# Side-chain swaps in a minibinder against a peptidase M15C protein

The target is a peptidase M15C domain-containing protein from Pseudomonadota.

Target sequence: MRVPDEKIAALLKGEQLVPPLPLPPEVFATREVEQVRPALKDASRDWNLLDTDFRTRLLLVYKIMREQHGYEMALLEGYRSPERQNRLAQMGSNVTNAAAFQSYHQYGLAADNAFLRDGKLVISEKDPWAMRGYQLYGQVAEEVGLTWGGRWKMMDLGHVEYHKPGFKLGRSSAR

Starting binder sequence: PSKAERLKIAAEMLGFYAWFIAMLEARRAELRQKLAEEGPDPEPEALLAQAEEKIGIFRDMYEATKKEYEEIARQ

This is the structural model for those sequences.
């Protein structure tokens, strides 16, 4: 599903959106976070490693979620190196089934996001406030032309990715 | 938020939870059929257990939201 560039430009209204300030690393290193998202503390949260078109659309999601719905969002992981992808794959299928070059994260075309409440990360599927947030986030992401992982069999509620025209994922057997 | 806004949000969440429950129930049925046809297999068994756990969580949230909806409607 493609959202036209003129719709994106209209949503921007001439603004140049900037990424949120980085959160302290401690936010991503709690025992509670490690139980839900193993090895998240080592993930890249560098917005400059995201594809420019994807970054613009994701920043629109953050703006809409904050201004229209009152949800402040946080980037959990953006770009993922082939080495990190393989390490996560070795941790088991409950972490990831994708090998190196089989994930949009490796091309800066995907991101995992969650919410902030009172400066603390909220990622639990058992929190009704967060579930409302994910429901809205999925709708907003699709409105700006992103694919939301919550509709997938694995129900990856925090995940969005950009299916850039002409782009194809790498081959699974790439060395 | 107004009573009408609170009812609208609760109704939207009921639909959201119901949609996920239906998807998970379809996955559960698929996995049960696979295990019945192909015999025990640790990976489909783990996926089935995960689906059953999530179904329980979303059903609890659905019921809590339905109760909230009914309470608001009585105001």
């Amino acid at each position: 599903m493609r959202v036209p560039d003129e719709k994106i430009a209209a949503l921007l209204k001439g603004e140049q959106l900037v990424p949120p300030l980085p959160l302290p690393p401690e936010v991503f290193a709690t025992r509670e976070v490690e139980q839900v998202r193993p090895a998240l503390k080592d993930a890249s949260r560098d917005w400059n490693l995201l594809d420019t078109d994807f970054r613009t659309r994701l920043l629109l999601v953050y703006k809409i979620m904050r201004e229209q719905h009152g949800y402040e969002m946080a980037l959990l992981e953006g770009y993922r190196s082939p080495e990190r992808q393989n390490r996560l794959a070795q941790m088991g299928s409950n972490v990831t089934n994708a090998a190196a070059f089989q994930s949009y994260h490796q091309y800066g075309l995907a991101a995992d996001n969650a919410f902030l409440r009172d400066g603390k990360l909220v990622i639990s599927e058992k929190d009704p406030w967060a579930m409302r947030g994910y429901q809205l986030y999925g709708q907003v992401a699709e409105e700006v032309g992103l694919t939301w992982g919550g509709r997938w069999k694995m129900m990856d509620l925090g995940h969005v990715e950009y299916h850039k025209p002409g782009f194809k994922l790498g081959r699974s057997s790439a060395r | 938020p107004s009573k009408a806004e609170r009812l609208k949000i609760a109704a939207e969440m009921l639909g959201f939870y119901a949609w996920f429950i239906a998807m998970l129930e379809a996955r559960r049925a698929e996995l049960r059929q696979k295990l019945a046809e192909e015999g025990p297999d640790p990976e489909p068994e783990a996926l089935l257990a995960q689906a059953e756990e999530k179904i329980g969580i979303f059903r609890d949230m659905y019921e809590a939201t339905k109760k909230e909806y009914e309470e608001i409607a009585r105001q």

None of these binders has been made or assayed; all structures and outcomes are computed predictions.

## Round 1: methionine 13 to glutamate, arginine 27 to tryptophan

Q: On the binder's first helix, Met13 rests against target Met131 and Arg132, while Arg27 touches target Lys153 and hydrogen-bonds to the Trp152 backbone. What happens when they become glutamate and tryptophan, respectively?

A: The pair is predicted to be strongly deleterious, and the starting sequence remains the working design. No reliable bound arrangement emerges. Burying a charge beside target Met131 may be costly, but neither swap is tested alone.

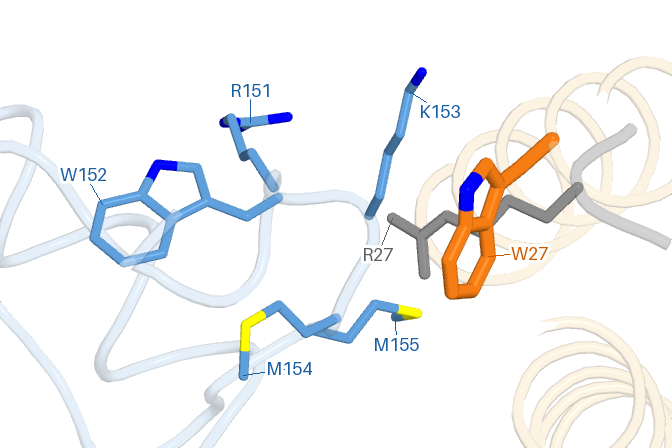
Arginine 27 to tryptophan near target Trp152 and Lys153, with the old side chain gray, the new one orange and target residues blue. Throughout, dashed lines are the polar contacts of just the one model drawn; the text goes by what most predictions agree on, which may be fewer bonds.

## Round 2: methionine 61 to leucine

Q: Met61, on the binder's second helix, lies against target Lys126, Pro128 and Met131. How does leucine fare here?

A: It brings a predicted gain and joins the working design. Leu61 retains only the contact with target Pro128, so added contact is not the explanation. Perhaps the long, flexible methionine is costly to accommodate.

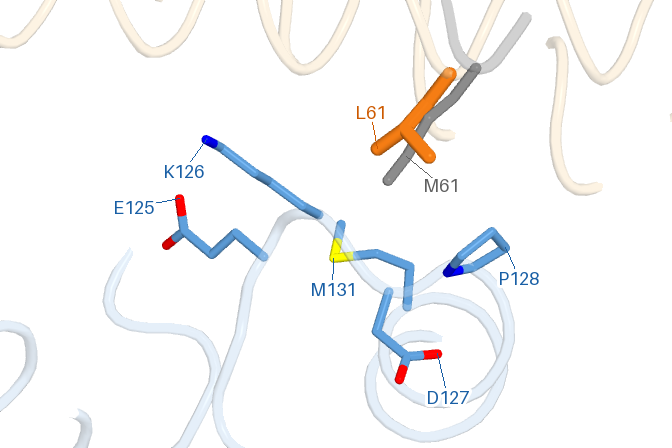
Methionine 61 to leucine, with target Lys126, Pro128 and Met131.

## Round 3: lysine 54 to isoleucine

Q: Binder Lys54, on the second helix, forms a salt bridge with target Glu125. What does isoleucine do in its place?

A: The variant is expected to be a much weaker binder and is set aside. It cannot be placed on the target with confidence. A short, nonpolar side chain probably leaves target Glu125 without a charged partner.

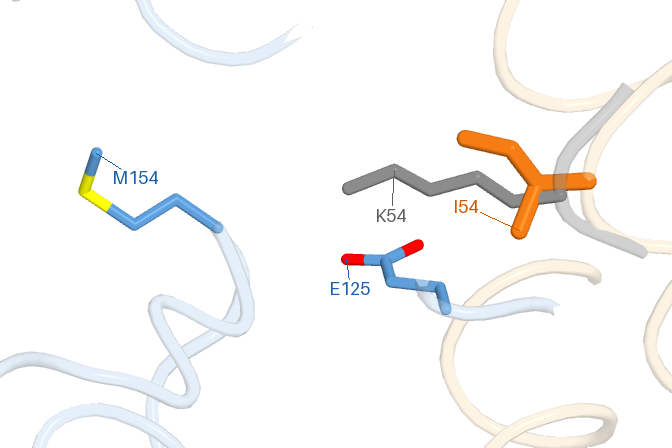
Lysine 54 to isoleucine, overlaid on the earlier design's pose, with target Glu125 and Met154.

## Round 4: methionine 23 to lysine

Q: Met23, on the binder's first helix, only grazes target Arg151, Trp152 and Met155. What follows from swapping it for lysine?

A: This is predicted to be beneficial and is carried forward. Lys23 has no persistent target contact at this stage, so the contacts do not explain the result. Lysine may simply suit a partly exposed position better.

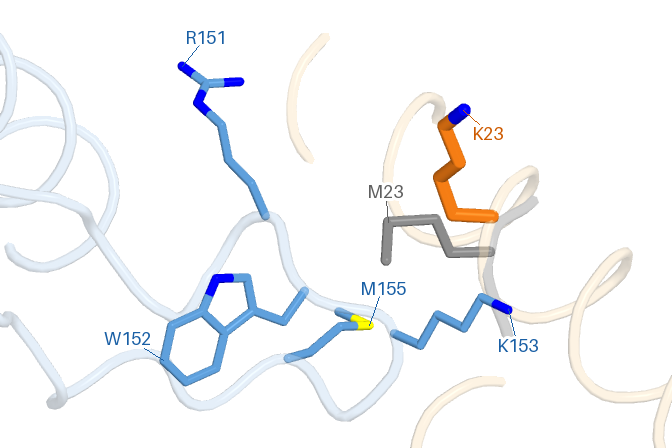
Methionine 23 to lysine, with target Arg151, Trp152 and Met155.

## Round 5: leucine 47 to histidine

Q: Leu47, on the binder's second helix, makes no lasting contact with the target. Does histidine change anything?

A: The swap is predicted to be neutral, so leucine stays. His47 brushes target Met154, and binder Lys23 gains a hydrogen bond to the backbone of target Arg151. These additions apparently count for little.

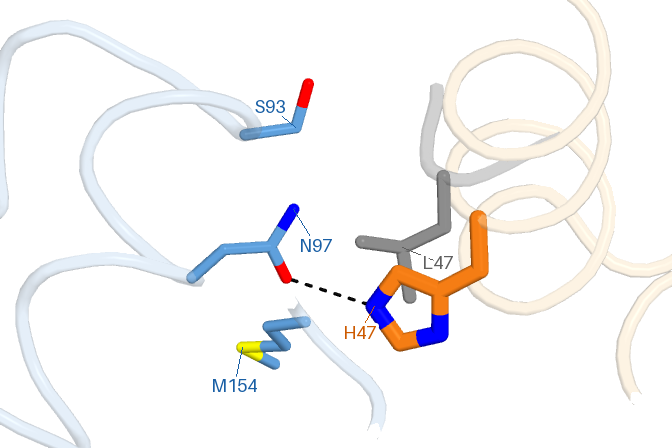
Leucine 47 to histidine, with target Ser93, Asn97 and Met154.

## Round 6: lysine 54 to tyrosine, phenylalanine 58 to tyrosine

Q: Binder Lys54 pairs with target Glu125 and now hydrogen-bonds to the Met155 backbone. A turn along, binder Phe58 touches target Met131 and Met155. What if both become tyrosine?

A: The result is a large predicted loss, and neither swap is kept. The modelled complex is too uncertain to read. Given round 3, losing the lysine's salt bridge is the likeliest cause.

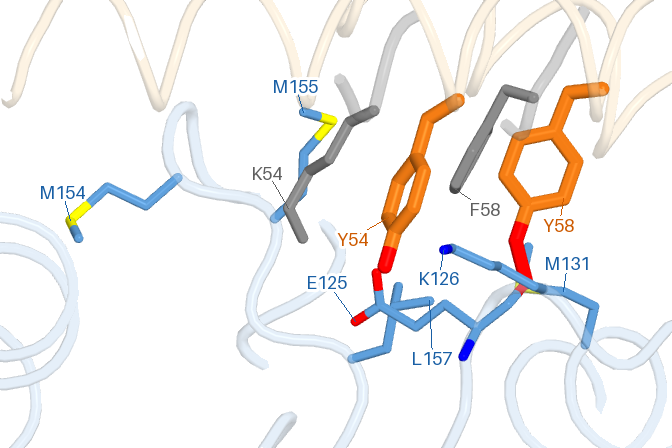
Lysine 54 and phenylalanine 58 to tyrosine, with target Glu125, Met131 and Met155.

## Round 7: leucine 47 to asparagine

Q: Binder Leu47 still lacks a regular partner on the target. How does a small, polar asparagine compare?

A: Predicted binding is about the same, and the working design is unchanged. Asn47 makes only glancing contact with target Ser93. As with histidine, the position seems too peripheral to matter much.

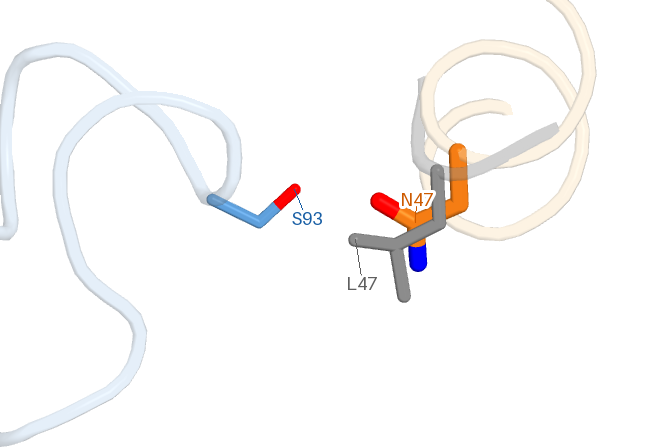
Leucine 47 to asparagine, with target Ser93.

## Round 8: glutamate 12 to tyrosine

Q: Glu12, on the binder's first helix, forms a salt bridge with target Arg132. What is the effect of tyrosine?

A: A much weaker binder is expected, so glutamate stays. No trustworthy placement on the target is found. The bulky ring may fit poorly where a slimmer polar group meets the arginine.

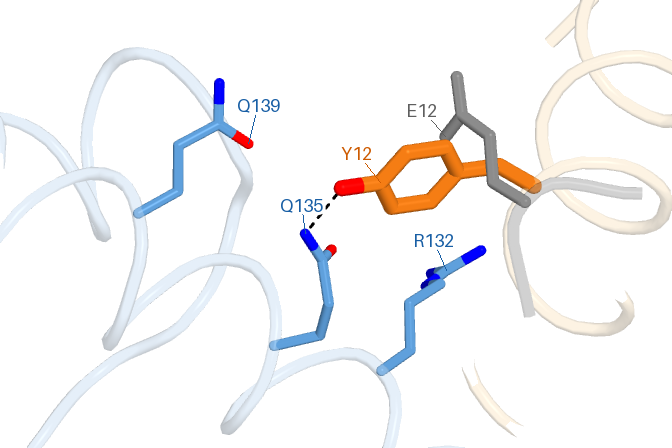
Glutamate 12 to tyrosine, with target Arg132, Gln135 and Gln139.

## Round 9: phenylalanine 20 to leucine

Q: Phe20, on the binder's first helix, sits against target Trp148, Gly150, Met155 and Leu157. What happens with leucine?

A: The predicted gain is large, and Leu20 enters the working design. It touches only target Met155, but its neighbours gain contacts. Binder Trp19 meets target Trp148, binder Lys23 hydrogen-bonds to the backbone of target Gly150, and binder Glu12 adds a backbone hydrogen bond with target Gln135. The smaller side chain plausibly lets the helix settle more snugly.

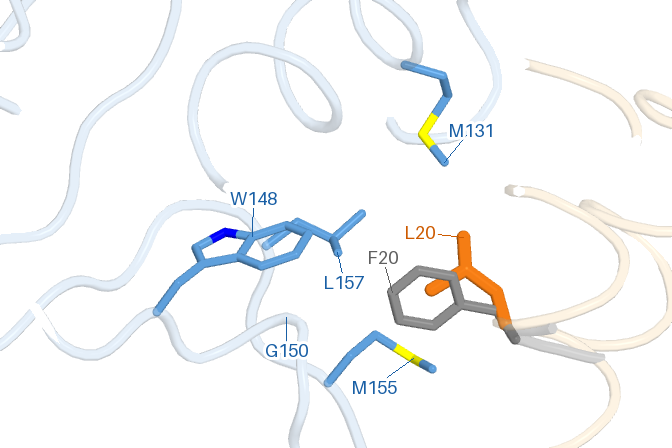
Phenylalanine 20 to leucine, with target Trp148, Gly150, Met155 and Leu157.

## Round 10: glutamate 12 to aspartate

Q: Binder Glu12 now engages target Arg132 and Gln135. Does shortening it to aspartate matter?

A: The change is predicted to be neutral and is not adopted. Asp12 preserves both the salt bridge and the backbone hydrogen bond, suggesting that the flexible arginine can adjust to a shorter partner.

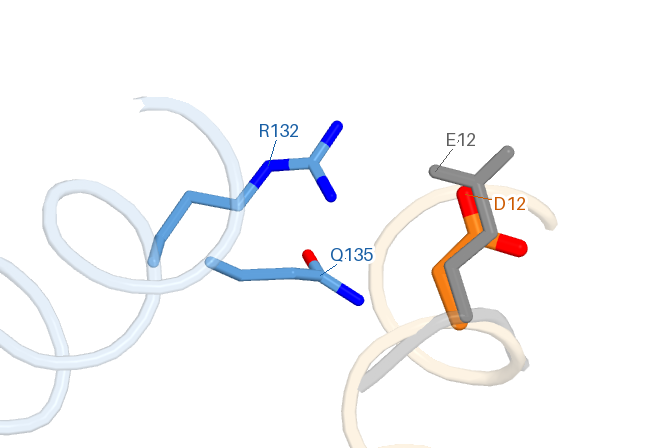
Glutamate 12 to aspartate, with target Arg132 and Gln135.

## Round 11: arginine 27 to tyrosine, phenylalanine 58 to tyrosine

Q: Binder Arg27 now leans on target Met154, and binder Phe58 on target Glu125 and Met131. How does tyrosine at both positions fare?

A: This variant is expected to be a stronger binder, and both swaps are kept. Tyr27 lies against target Lys153 and Met154, while Tyr58 retains the ring's contacts and hydrogen-bonds to target Glu125. Binder Leu24 and Lys54 also reach target Met154, and binder Gln50 hydrogen-bonds to target Asn94. Fuller coverage of these loops may help, though neither swap can be credited alone.

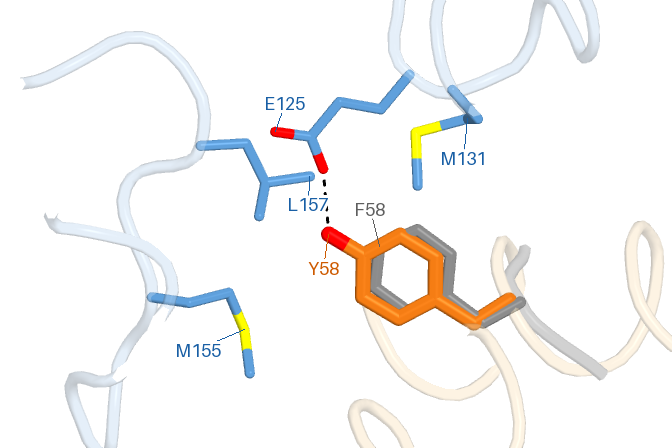
Phenylalanine 58 to tyrosine, with target Glu125 and Met131.

## Round 12: tryptophan 19 to isoleucine

Q: Trp19, on the binder's first helix, contacts target Trp148 and Arg151. What comes of swapping it for isoleucine?

A: Little change in binding is predicted, and tryptophan stays. Ile19 has no sustained target contact, and binder Lys23, Leu24 and Gln50 lose contacts too. In possible compensation, binder Lys54 hydrogen-bonds to the backbone of target Met155, and binder Leu61 reaches target Met131.

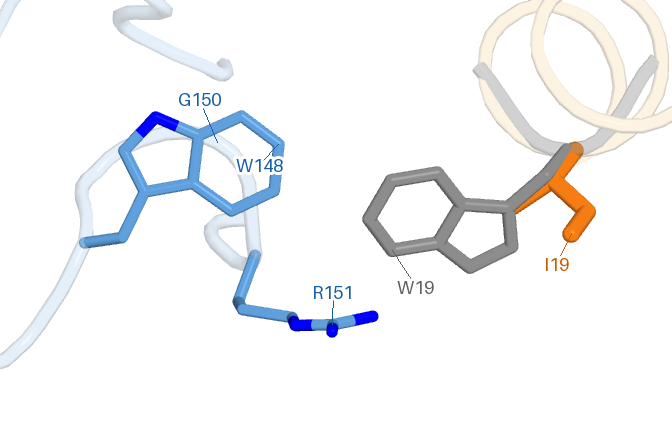
Tryptophan 19 to isoleucine, with target Trp148, Gly150 and Arg151.

## Round 13: isoleucine 9 to glutamate

Q: Ile9, early in the binder's first helix, rests on target Arg132. What does glutamate do here?

A: It is predicted to be neutral and is left out. Glu9 touches the arginine without forming a salt bridge, perhaps because binder Glu12 already supplies one.

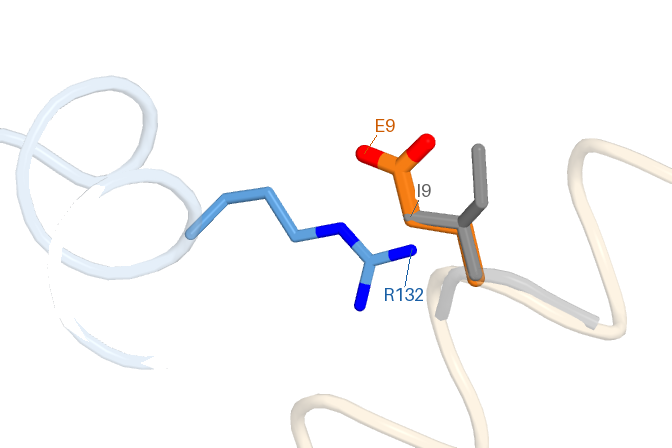
Isoleucine 9 to glutamate, with target Arg132.

## Round 14: glutamine 50 to methionine

Q: Gln50, on the binder's second helix, hydrogen-bonds to target Asn94 and the Ser93 backbone, and touches target Met154. How does methionine compare?

A: The expected binding is similar, so glutamine remains. Met50 keeps only the contact with target Met154, while binder Leu61 gains one with target Met131. The lost hydrogen bonds may be worth little where water can replace them.

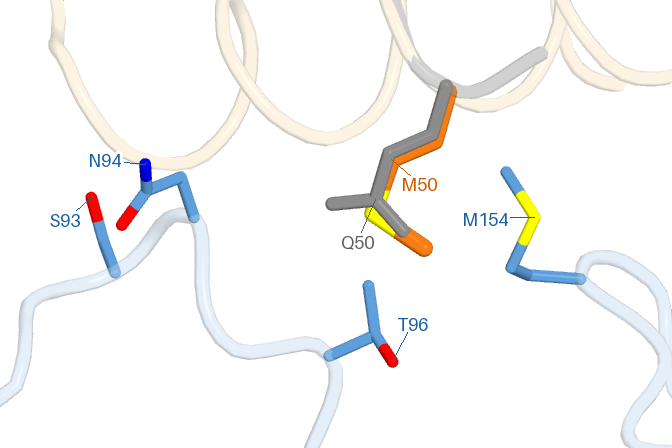
Glutamine 50 to methionine, with target Ser93, Asn94 and Met154.

## Round 15: glutamate 12 to glutamine, tyrosine 58 to methionine

Q: Binder Glu12 engages target Arg132 and Gln135, while binder Tyr58 engages target Glu125 and Met131. What if they become glutamine and methionine, respectively?

A: Together they are predicted to be neutral, and neither is retained. Gln12 trades the salt bridge for a hydrogen bond to target Arg132 and keeps the backbone bond. Met58 touches only target Met131, which binder Leu61 also reaches, while binder Lys23 and Gln50 lose contacts. A neutral polar partner for the arginine seems sufficient, at least in this pairing.

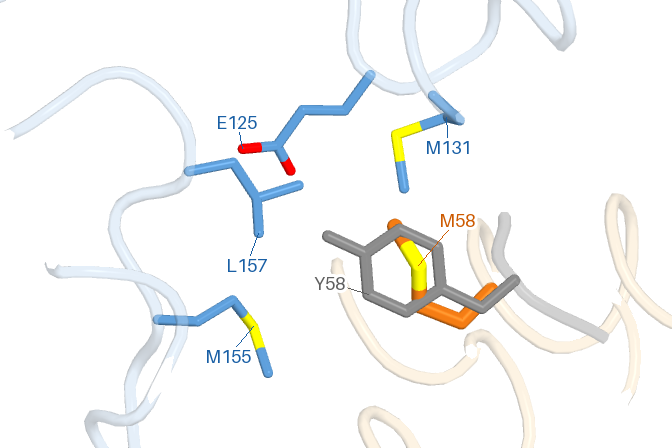
Tyrosine 58 to methionine, with target Glu125 and Met131.

## Round 16: alanine 46 to threonine, leucine 61 to serine

Q: On the binder's second helix, Ala46 skims target Ser93 and Asn94, and Leu61 touches target Pro128. What happens with threonine and serine, respectively?

A: Neither a gain nor a loss is predicted, and the working design stands. Thr46 sits more firmly against target Ser93 and Asn94, while Ser61 falls out of regular contact. The effects may cancel, or both may be small.

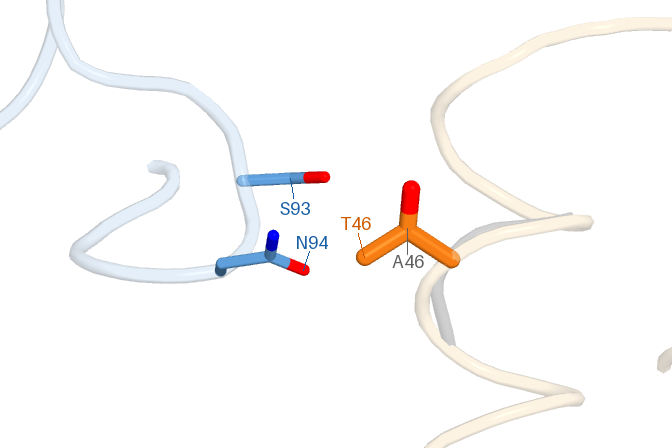
Alanine 46 to threonine, with target Ser93 and Asn94.

## What this target wants from a binder

The best design in the series carries phenylalanine 20 to leucine, methionine 23 to lysine, arginine 27 to tyrosine, phenylalanine 58 to tyrosine and methionine 61 to leucine. It is expected to be a much stronger binder than the start, and its interface is modelled with confidence.

Final binder sequence: PSKAERLKIAAEMLGFYAWLIAKLEAYRAELRQKLAEEGPDPEPEALLAQAEEKIGIYRDLYEATKKEYEEIARQ

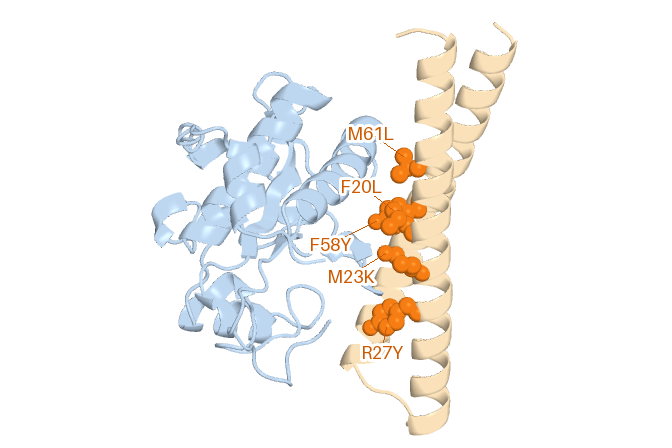
The final complex, with the target pale blue, the binder pale orange and side chains that differ from the start as orange spheres.

The predictions favor polar anchors around a largely nonpolar centre. Binder position 54 calls for lysine opposite target Glu125, and position 12 for an acid, or possibly an amide, opposite target Arg132. Binder Met13, Tyr17 and Tyr58 cover target Met131, while binder Phe16 and Trp19 meet target Trp148.

Along the target loop from Gly150 to Met155, the favored binder residues are leucine at 20, lysine at 23 and tyrosine at 27, the last supported only together with tyrosine at 58. Leucine is preferred to methionine at 61. Binder positions 9, 19, 46, 47 and 50 appear tolerant of the swaps tried.

The predictions argue against nonpolar or aromatic replacements for binder Lys54, tyrosine at 12, phenylalanine at 20, and glutamate at 13 combined with tryptophan at 27. They favor side chains that let their neighbours fit, even when those side chains touch less of the target themselves.